The binder covers a patch of the Nocardioides transcriptional regulatory protein SrrA made up mainly of a strand and a neighbouring helix. The strand offers backbone hydrogen bonding and a mix of acidic and aliphatic side chains, while the helix presents a leucine and two alanines among charged residues.

Target sequence: MPTVLIVDDDDDVRMVTSLSLSRVGGWDVLEASRGREAIDLARAAQPDAILLDLMMPEMDGITAFGLLQEDAATRHIPVILLTAKSRVGATQPWDGLAVAGVLAKPFSPMQLPGDVAALLGWETT

Starting nanobody (VHH): EVQLVESGGGLVQTGDSLRLSCAASGSTFGIRSMAWFRQAPGKQRELVARVRRDGNIGYADFAKVRFTISRDTAKQTVYLQMSSLRPEDTAVYYCAVIKDVRLYWGQGTQVTVSS

Predicted structure:
Amino acid sequence: MPTVLIVDDDDDVRMVTSLSLSRVGGWDVLEASRGREAIDLARAAQPDAILLDLMMPEMDGITAFGLLQEDAATRHIPVILLTAKSRVGATQPWDGLAVAGVLAKPFSPMQLPGDVAALLGWETT
Amino acid sequence: EVQLVESGGGLVQTGDSLRLSCAASGSTFGIRSMAWFRQAPGKQRELVARVRRDGNIGYADFAKVRFTISRDTAKQTVYLQMSSLRPEDTAVYYCAVIKDVRLYWGQGTQVTVSS
Repeated sequence: MPTVLIVDDDDDVRMVTSLSLSRVGGWDVLEASRGREAIDLARAAQPDAILLDLMMPEMDGITAFGLLQEDAATRHIPVILLTAKSRVGATQPWDGLAVAGVLAKPFSPMQLPGDVAALLGWETT
Repeated sequence: EVQLVESGGGLVQTGDSLRLSCAASGSTFGIRSMAWFRQAPGKQRELVARVRRDGNIGYADFAKVRFTISRDTAKQTVYLQMSSLRPEDTAVYYCAVIKDVRLYWGQGTQVTVSS
């Protein structure tokens, strides 16, 4: 059973995401509300993936991703970025980053586990 | 709320051993993992060792040979046995637990290793 770390400073979004992945997806979940907390938790728990919000106070998602990539202990963990904005044809702050994918908010709680699995190449067996 | 109480820190000399302990109390249901972190002056906090409920243990590279983590599940207590201490091990050592879905911290215990 995969473990997914959800990182979002918005309490409501974090709760909905957590329930979607745990109850609809049947996955184990961990939560962080800040980038530093997320890095510490990723080191301690070694989740199978991280859903990482871009817009957070103190440390944004791009900075948090960079720190995860610098550390050999967490570099291997696939990261999906969550963003409220995605404009076709515009340069995006994640361009050139080795993320596993990007998902737009708002998302469907019923569809989110399938979208995450597709981005990560996870299959049911 | 879960409460974490560290003990065993102090001033020691190079080559000494020290055993840190951390007892979890209060709301301890749902503890999935217990860990030690450390933070040296001017540095980022770093994982030292962790132990999961299923007994899986992990160490940072610097800790692999000289440090041993162990857990007393009945007492909800985690230990860090540190051997052959060096000045570079000087840091505040933090107990941490993963409870339910979040990470919780103790207040830390100072370990100082003199020449």

All structures and binding effects here are computed, and none of these binders has been made or assayed. Residues are numbered sequentially along each chain, without an antibody scheme.

In the starting model, the binder's CDR3 spans the patch. Its V101 and R102 lie along the target strand around E31, and its I98 and L103 rest on the helix. Binder R32 in CDR1 pairs with target D28, and R50 and R52 in CDR2 reach the end of the helix. Framework residues F37, Q44, R45, L47 and W105 cover the target helix from R36 to A44. Every edit is to the binder, and each mutant is compared with the reference, the best design so far.

## Mutant 1: S33->D

Binder S33, in CDR1, has no lasting contact with the target. Replacing it with aspartate is predicted to stabilize the complex, and the mutant becomes the reference. D33 only grazes target A44 and A45, too little to explain the gain.

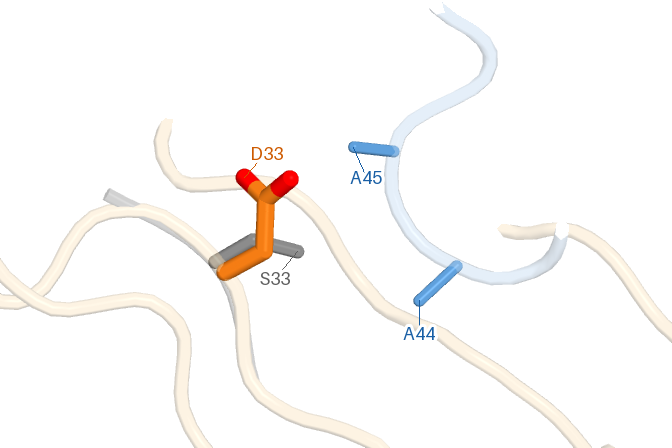
S33->D beside target A44 and A45, with the old side chain in gray, the new one in orange and target residues in blue. Each close-up shows one of several predicted models, with close polar atoms joined by dashes; only those that persist from model to model count as bonds in the text.

## Mutant 2: V101->I

Binder V101 lies against target V29, L30 and E31 and shares a backbone hydrogen bond with E31. With isoleucine, predicted binding is much weaker, so valine stays. I101 keeps the backbone bond but leaves L30, and binder R102 loses its hydrogen bond to target S33. The altered shape may seat CDR3 less well, though these small shifts hardly account for so large an effect.

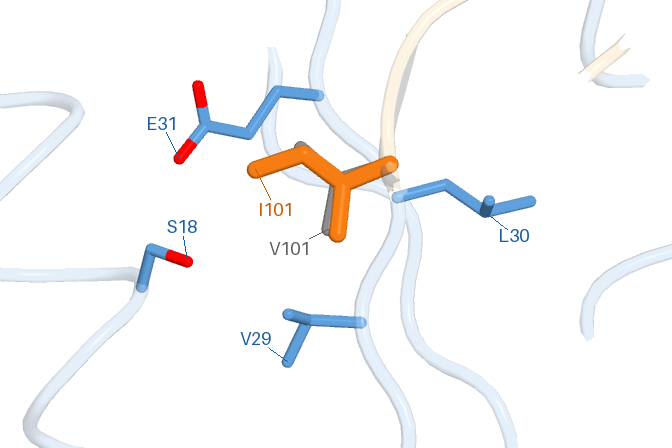
V101->I with target S18, V29, L30 and E31.

## Mutant 3: R32->Y

Tyrosine replaces the CDR1 arginine that forms a salt bridge with target D28. The modelled interaction gets much weaker, and the edit is dropped. Y32 finds no stable partner. Elsewhere, binder R50 gains contact with target Q46, and binder R102 loses its bond to target S33. The likely cost is that D28 is left without a positive partner.

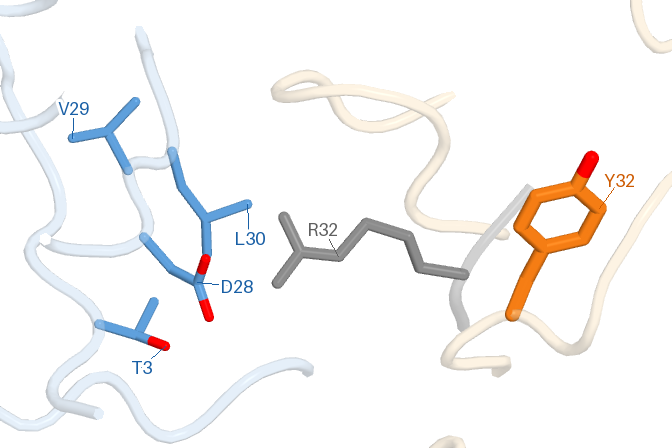
R32->Y with target T3, D28, V29 and L30.

## Mutant 4: D33->G/I98->M/V101->T

In the reference, binder D33 grazes target A44 and A45, I98 rests on target L41 and A45, and V101 follows the strand. Together the edits are predicted to destabilize the complex greatly, and none is kept. G33 makes no steady contact, M98 trades L41 for A44, and T101 preserves valine's contacts. A more flexible CDR1 or altered packing on the helix could be responsible, but the edits cannot be separated.

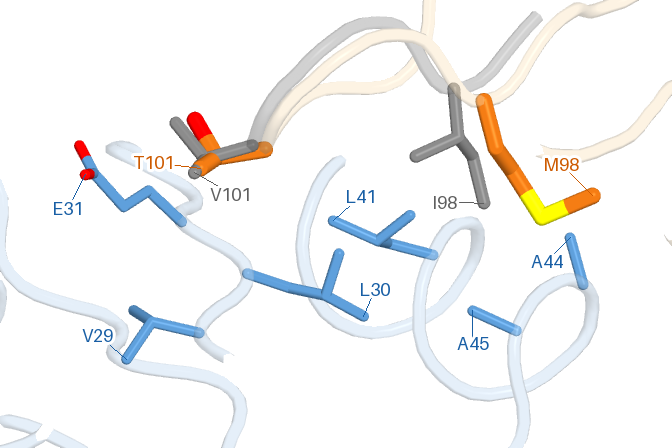
V101->T and I98->M with target V29, L30, E31, L41, A44 and A45.

## Mutant 5: R52->L

Binder R52, in CDR2, donates a hydrogen bond to the backbone of target A45. Predicted binding is stronger with leucine, which is carried forward. L52 packs against A45, and binder R53 takes over from R32 in pairing with target D28. Binder I98 loses target L41, and binder R102 its bond to target S33. A compact nonpolar side chain plausibly suits the alanine's methyl group, and the new salt bridge may also help.

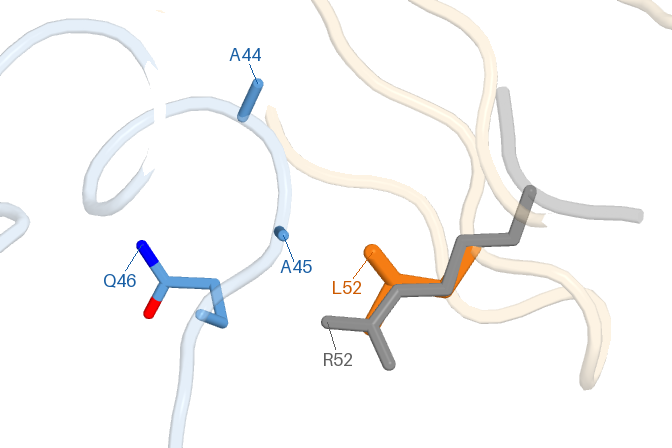
R52->L with target A44, A45 and Q46.

## Mutant 6: R53->P/D100->N/V101->T

Binder R53 now pairs with target D28, D100 brushes target V29 and L30, and V101 lies on the same strand. The modelled interaction gets weaker, leaving the reference unchanged. P53 loses the salt bridge, though binder R32 resumes it. N100 brushes only L30, T101 adds a hydrogen bond to target E31, and binder I98 shifts from target A44 to L41. Proline removes a charge and constrains the backbone, which makes it a plausible but unproven cause.

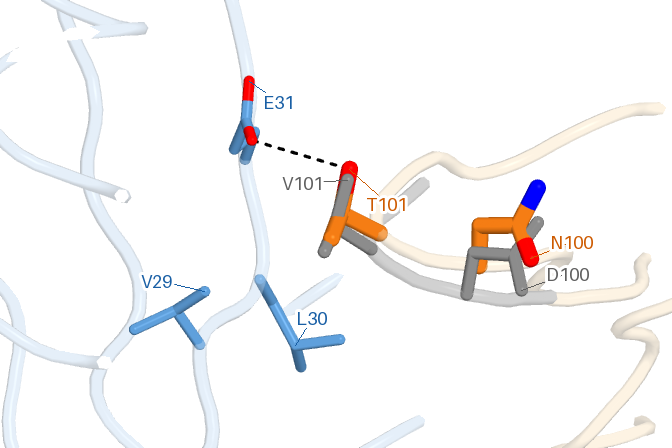
V101->T and D100->N with target V29, L30 and E31.

## Mutant 7: K99->R

Binder K99 sits in CDR3 without consistently touching the target. Predicted binding is essentially unchanged with arginine, and lysine is retained. R99 also stays clear of the target, although binder R32 regains its bridge to target D28. Keeping the same charge outside the interface probably matters little.

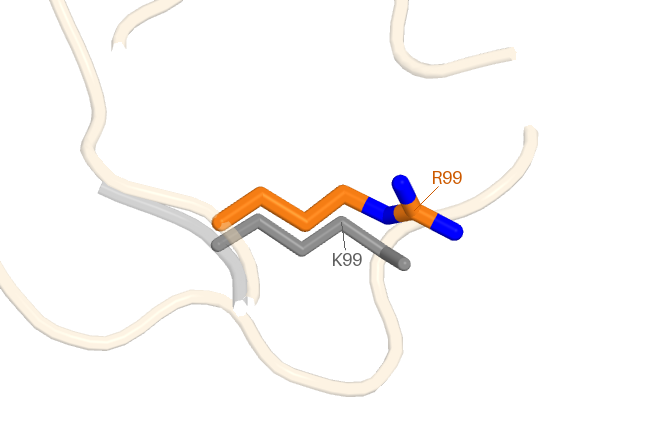
K99->R, with no target residue near enough to be drawn.

## Mutant 8: R53->K

Lysine replaces the CDR2 arginine paired with target D28. The modelled interaction holds about level, and the reference stands. K53 forms the same salt bridge, suggesting that positive charge matters more here than arginine's particular shape.

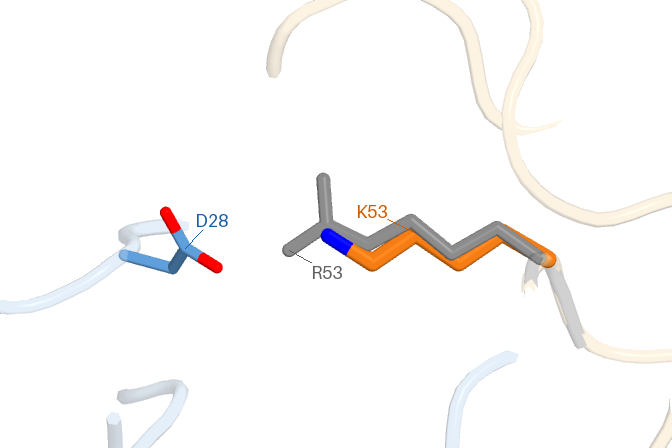
R53->K with target D28.

## Mutant 9: L52->F/V101->L/R102->E

Binder L52 rests on target A45, and V101 on the strand. Binder R102 lies against target E31, hydrogen bonds to its backbone and forms a salt bridge with target E37, while sitting near the like charge of target R14. Predicted binding is far weaker for this mutant, which is discarded. It cannot be placed reliably on the target, so its contacts are unknown. Repulsion of E102 by target E31 and E37 is a reasonable guess, but the two enlarged side chains may contribute.

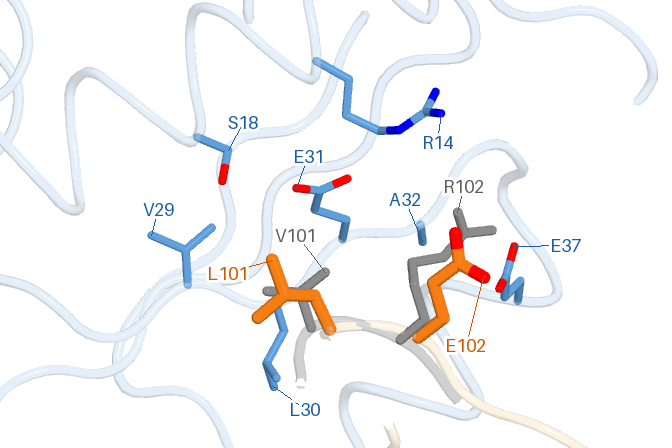
V101->L and R102->E with target R14, S18, V29 to A32, and E37.

## Mutant 10: R102->S

This edit alone changes the CDR3 arginine that engages target E31 and E37 near target R14. It is predicted to destabilize the complex severely, so arginine stays. S102 only skims E31, with neither the hydrogen bond nor the salt bridge. Those interactions appear to outweigh any relief from removing a positive charge near R14.

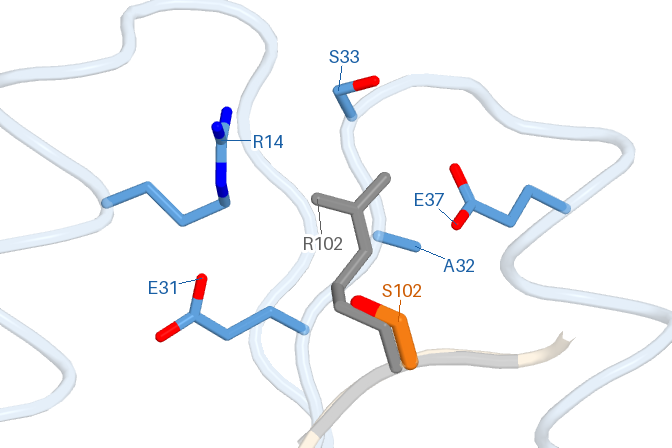
R102->S with target R14, E31, A32, S33 and E37.

## Mutant 11: V101->F

An aromatic ring replaces the valine lying on target V29, L30 and E31. Predicted binding is weaker, and the edit is not kept. F101 retains those contacts and the backbone bond, and binder I98 regains target L41. The contacts do not explain the loss, but the added nonpolar bulk evidently brings no net benefit.

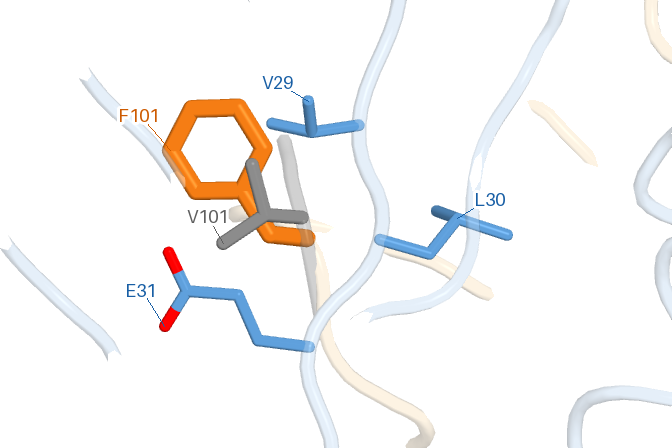
V101->F with target V29, L30 and E31.

## Mutant 12: R50->K/D100->S/V101->A

Binder R50 lies against target A44 and Q46, while D100 brushes the strand and V101 packs along it. With all three changed, the modelled interaction gets much weaker, and the reference stays. K50 keeps A44, loses Q46 and bonds to the backbone of target R43. S100 loses contact, and A101 keeps the backbone bond but packs only against target L30. Binder I98 moves from target A44 to L41. Reduced packing at both Q46 and the strand may add up to the loss.

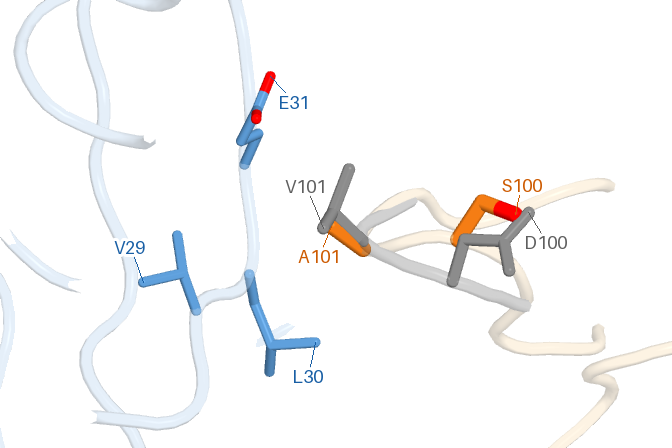
V101->A and D100->S with target V29, L30 and E31.

## Mutant 13: I57->T/I98->V/V101->T

Binder I57, in CDR2, has no regular target contact, I98 sits on target A44 and A45, and V101 follows the strand. The modelled interaction gets stronger, and all three edits enter the reference. T57 remains off the interface, V98 settles on target L41, and T101 keeps valine's contacts. Binder R32 joins R53 at target D28, and binder D33 now packs against A45. The smaller residue at 98 may let CDR1 come closer, but no single edit can be credited. V101->T also appears in mutants 4 and 6, whose predicted binding is weaker.

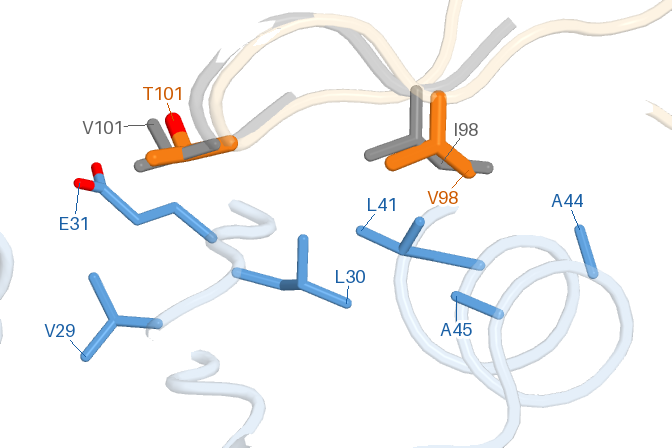
V101->T and I98->V with target V29, L30, E31, L41, A44 and A45.

## Mutant 14: D33->E

Binder D33, now against target A45, is lengthened by one methylene with no change of charge. Predicted binding becomes much weaker, so aspartate remains. E33 only grazes target A44 and A45, and CDR2 loosens: binder R50 loses target Q46, L52 loses target A45, and R53 loses target D28. The longer side chain probably fits poorly and displaces the neighbouring loop.

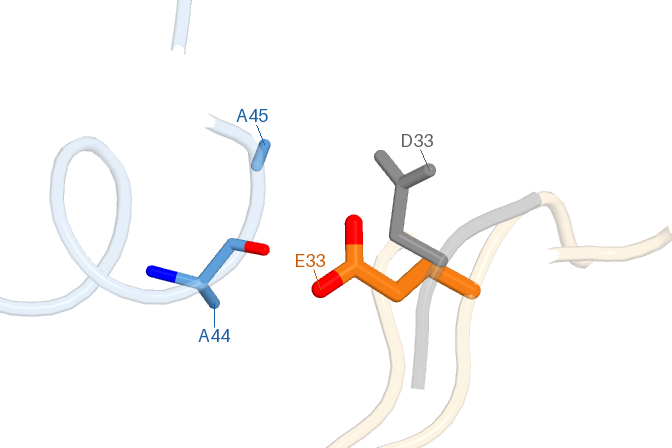
D33->E with target A44 and A45.

## Mutant 15: R102->E

The charge is reversed on the binder arginine that contacts target E31 and E37. This is predicted to destabilize the complex greatly, and the edit is dropped. No dependable bound arrangement emerges. Glutamate might complement target R14, but it would also face both glutamates. Together with R102->S, the result suggests that these acidic residues set the preference here.

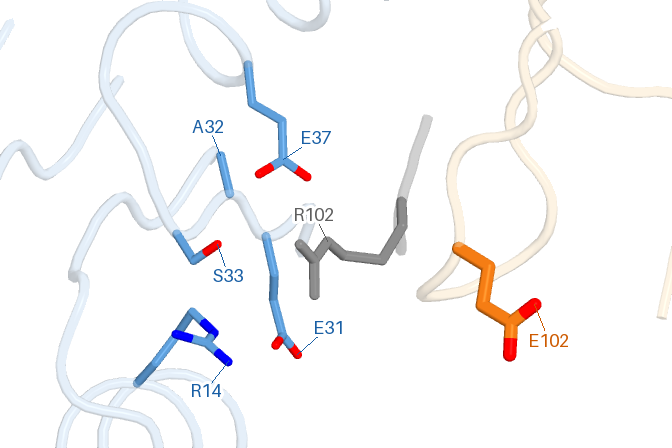
R102->E, laid onto the earlier design's pose, with target R14, E31, A32, S33 and E37.

## Mutant 16: L103->I

Binder L103 rests on target D40 and L41 in the helix. Its isomer leaves predicted binding about the same, and leucine is kept. I103 touches the same residues, so this site seems to tolerate either branching pattern.

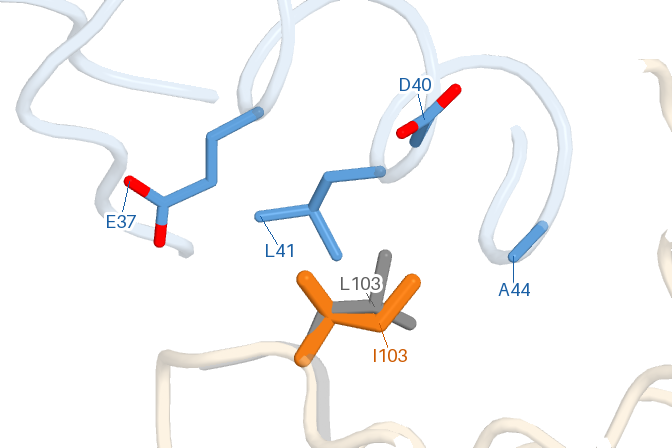
L103->I with target E37, D40, L41 and A44.

## Mutant 17: R50->K/L52->T/L103->M

Binder R50 and L52 together cover target A44, A45 and Q46, and binder L103 covers target D40 and L41. The modelled interaction gets far weaker, and the mutant is set aside. M103 preserves leucine's contacts, but K50 holds only A44 and T52 loses touch with the target. Binder D33 also leaves A45, and binder R53 leaves target D28. The pattern points to the CDR2 edits, without isolating either.

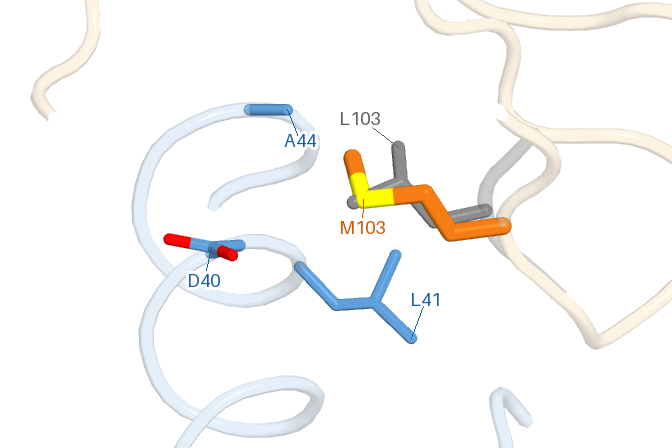
L103->M with target D40, L41 and A44.

## Mutant 18: R32->K/L52->W/R53->E

Binder R32 and R53 both pair with target D28, R32 also leans on target L30, and binder L52 covers target A45 and Q46. The combination is predicted to destabilize the complex sharply and is not adopted. Its placement is too uncertain to assign contacts. E53 may repel D28, and tryptophan may crowd the end of the helix, though neither effect is tested alone.

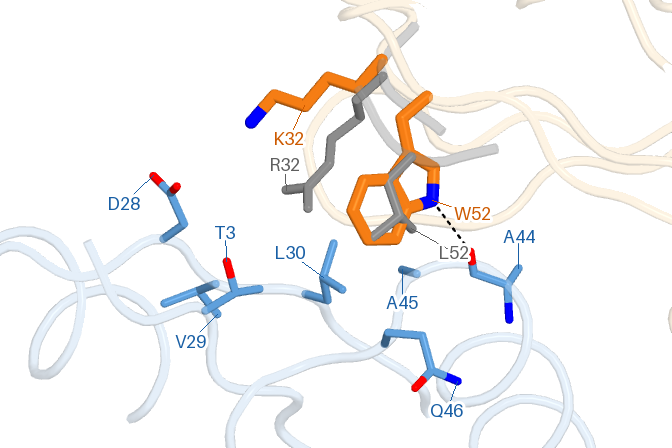
L52->W and R32->K with target T3, D28 to L30, and A44 to Q46.

## Mutant 19: T101->K

Binder T101 lies along target V29, L30 and E31, its backbone bonded to that of E31. With lysine, predicted binding hardly changes, and threonine stays. K101 keeps these contacts and adds a hydrogen bond to target S18. The cost of ordering a flexible side chain may offset that bond. Length alone therefore does not seem to be what limits this position.

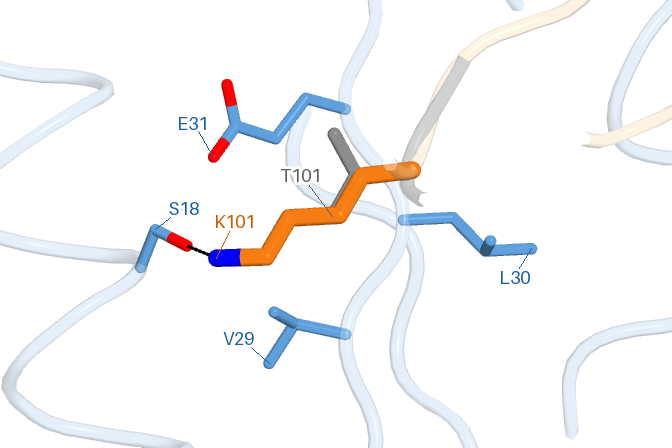
T101->K with target S18, V29, L30 and E31.

## The final design and what the predictions favor

The best design is mutant 13, which carries S33->D/R52->L/I57->T/I98->V/V101->T relative to the start. Its predicted binding is much stronger than the starting nanobody's, and its interface is modelled with confidence.

Final sequence: EVQLVESGGGLVQTGDSLRLSCAASGSTFGIRDMAWFRQAPGKQRELVARVLRDGNTGYADFAKVRFTISRDTAKQTVYLQMSSLRPEDTAVYYCAVVKDTRLYWGQGTQVTVSS

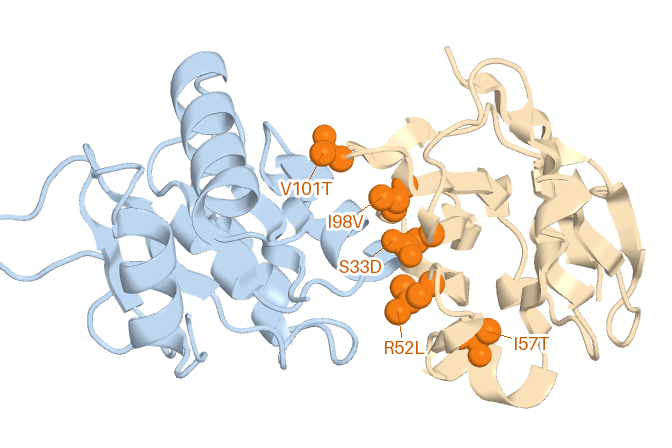
The whole final complex, with the target in pale blue, the binder in pale orange and side chains that differ from the start as orange spheres.

The predictions favor positive side chains facing the target's acidic residues. Binder 102 needs arginine among the residues tried, reaching target E31 and E37. Target D28 is served by arginine at binder 32 and by arginine or lysine at 53. Along the strand, binder 101 supplies a backbone hydrogen bond and side-chain packing, with valine, threonine and lysine all accommodated.

On the helix, the favored design uses moderately sized aliphatic residues: leucine at binder 52 over target A45, valine at 98 on target L41, and leucine or isoleucine at 103 on target D40 and L41. Binder D33 and R50 complete the fit at the helix end. The framework also covers the helix, but its preferences are untested.

The predictions argue against removing or reversing the positive charges, placing isoleucine or phenylalanine at binder 101, and lengthening binder D33 to glutamate. Aromatic residues or threonine at binder 52 and lysine at 50 also warrant caution, although they are tried only alongside other edits.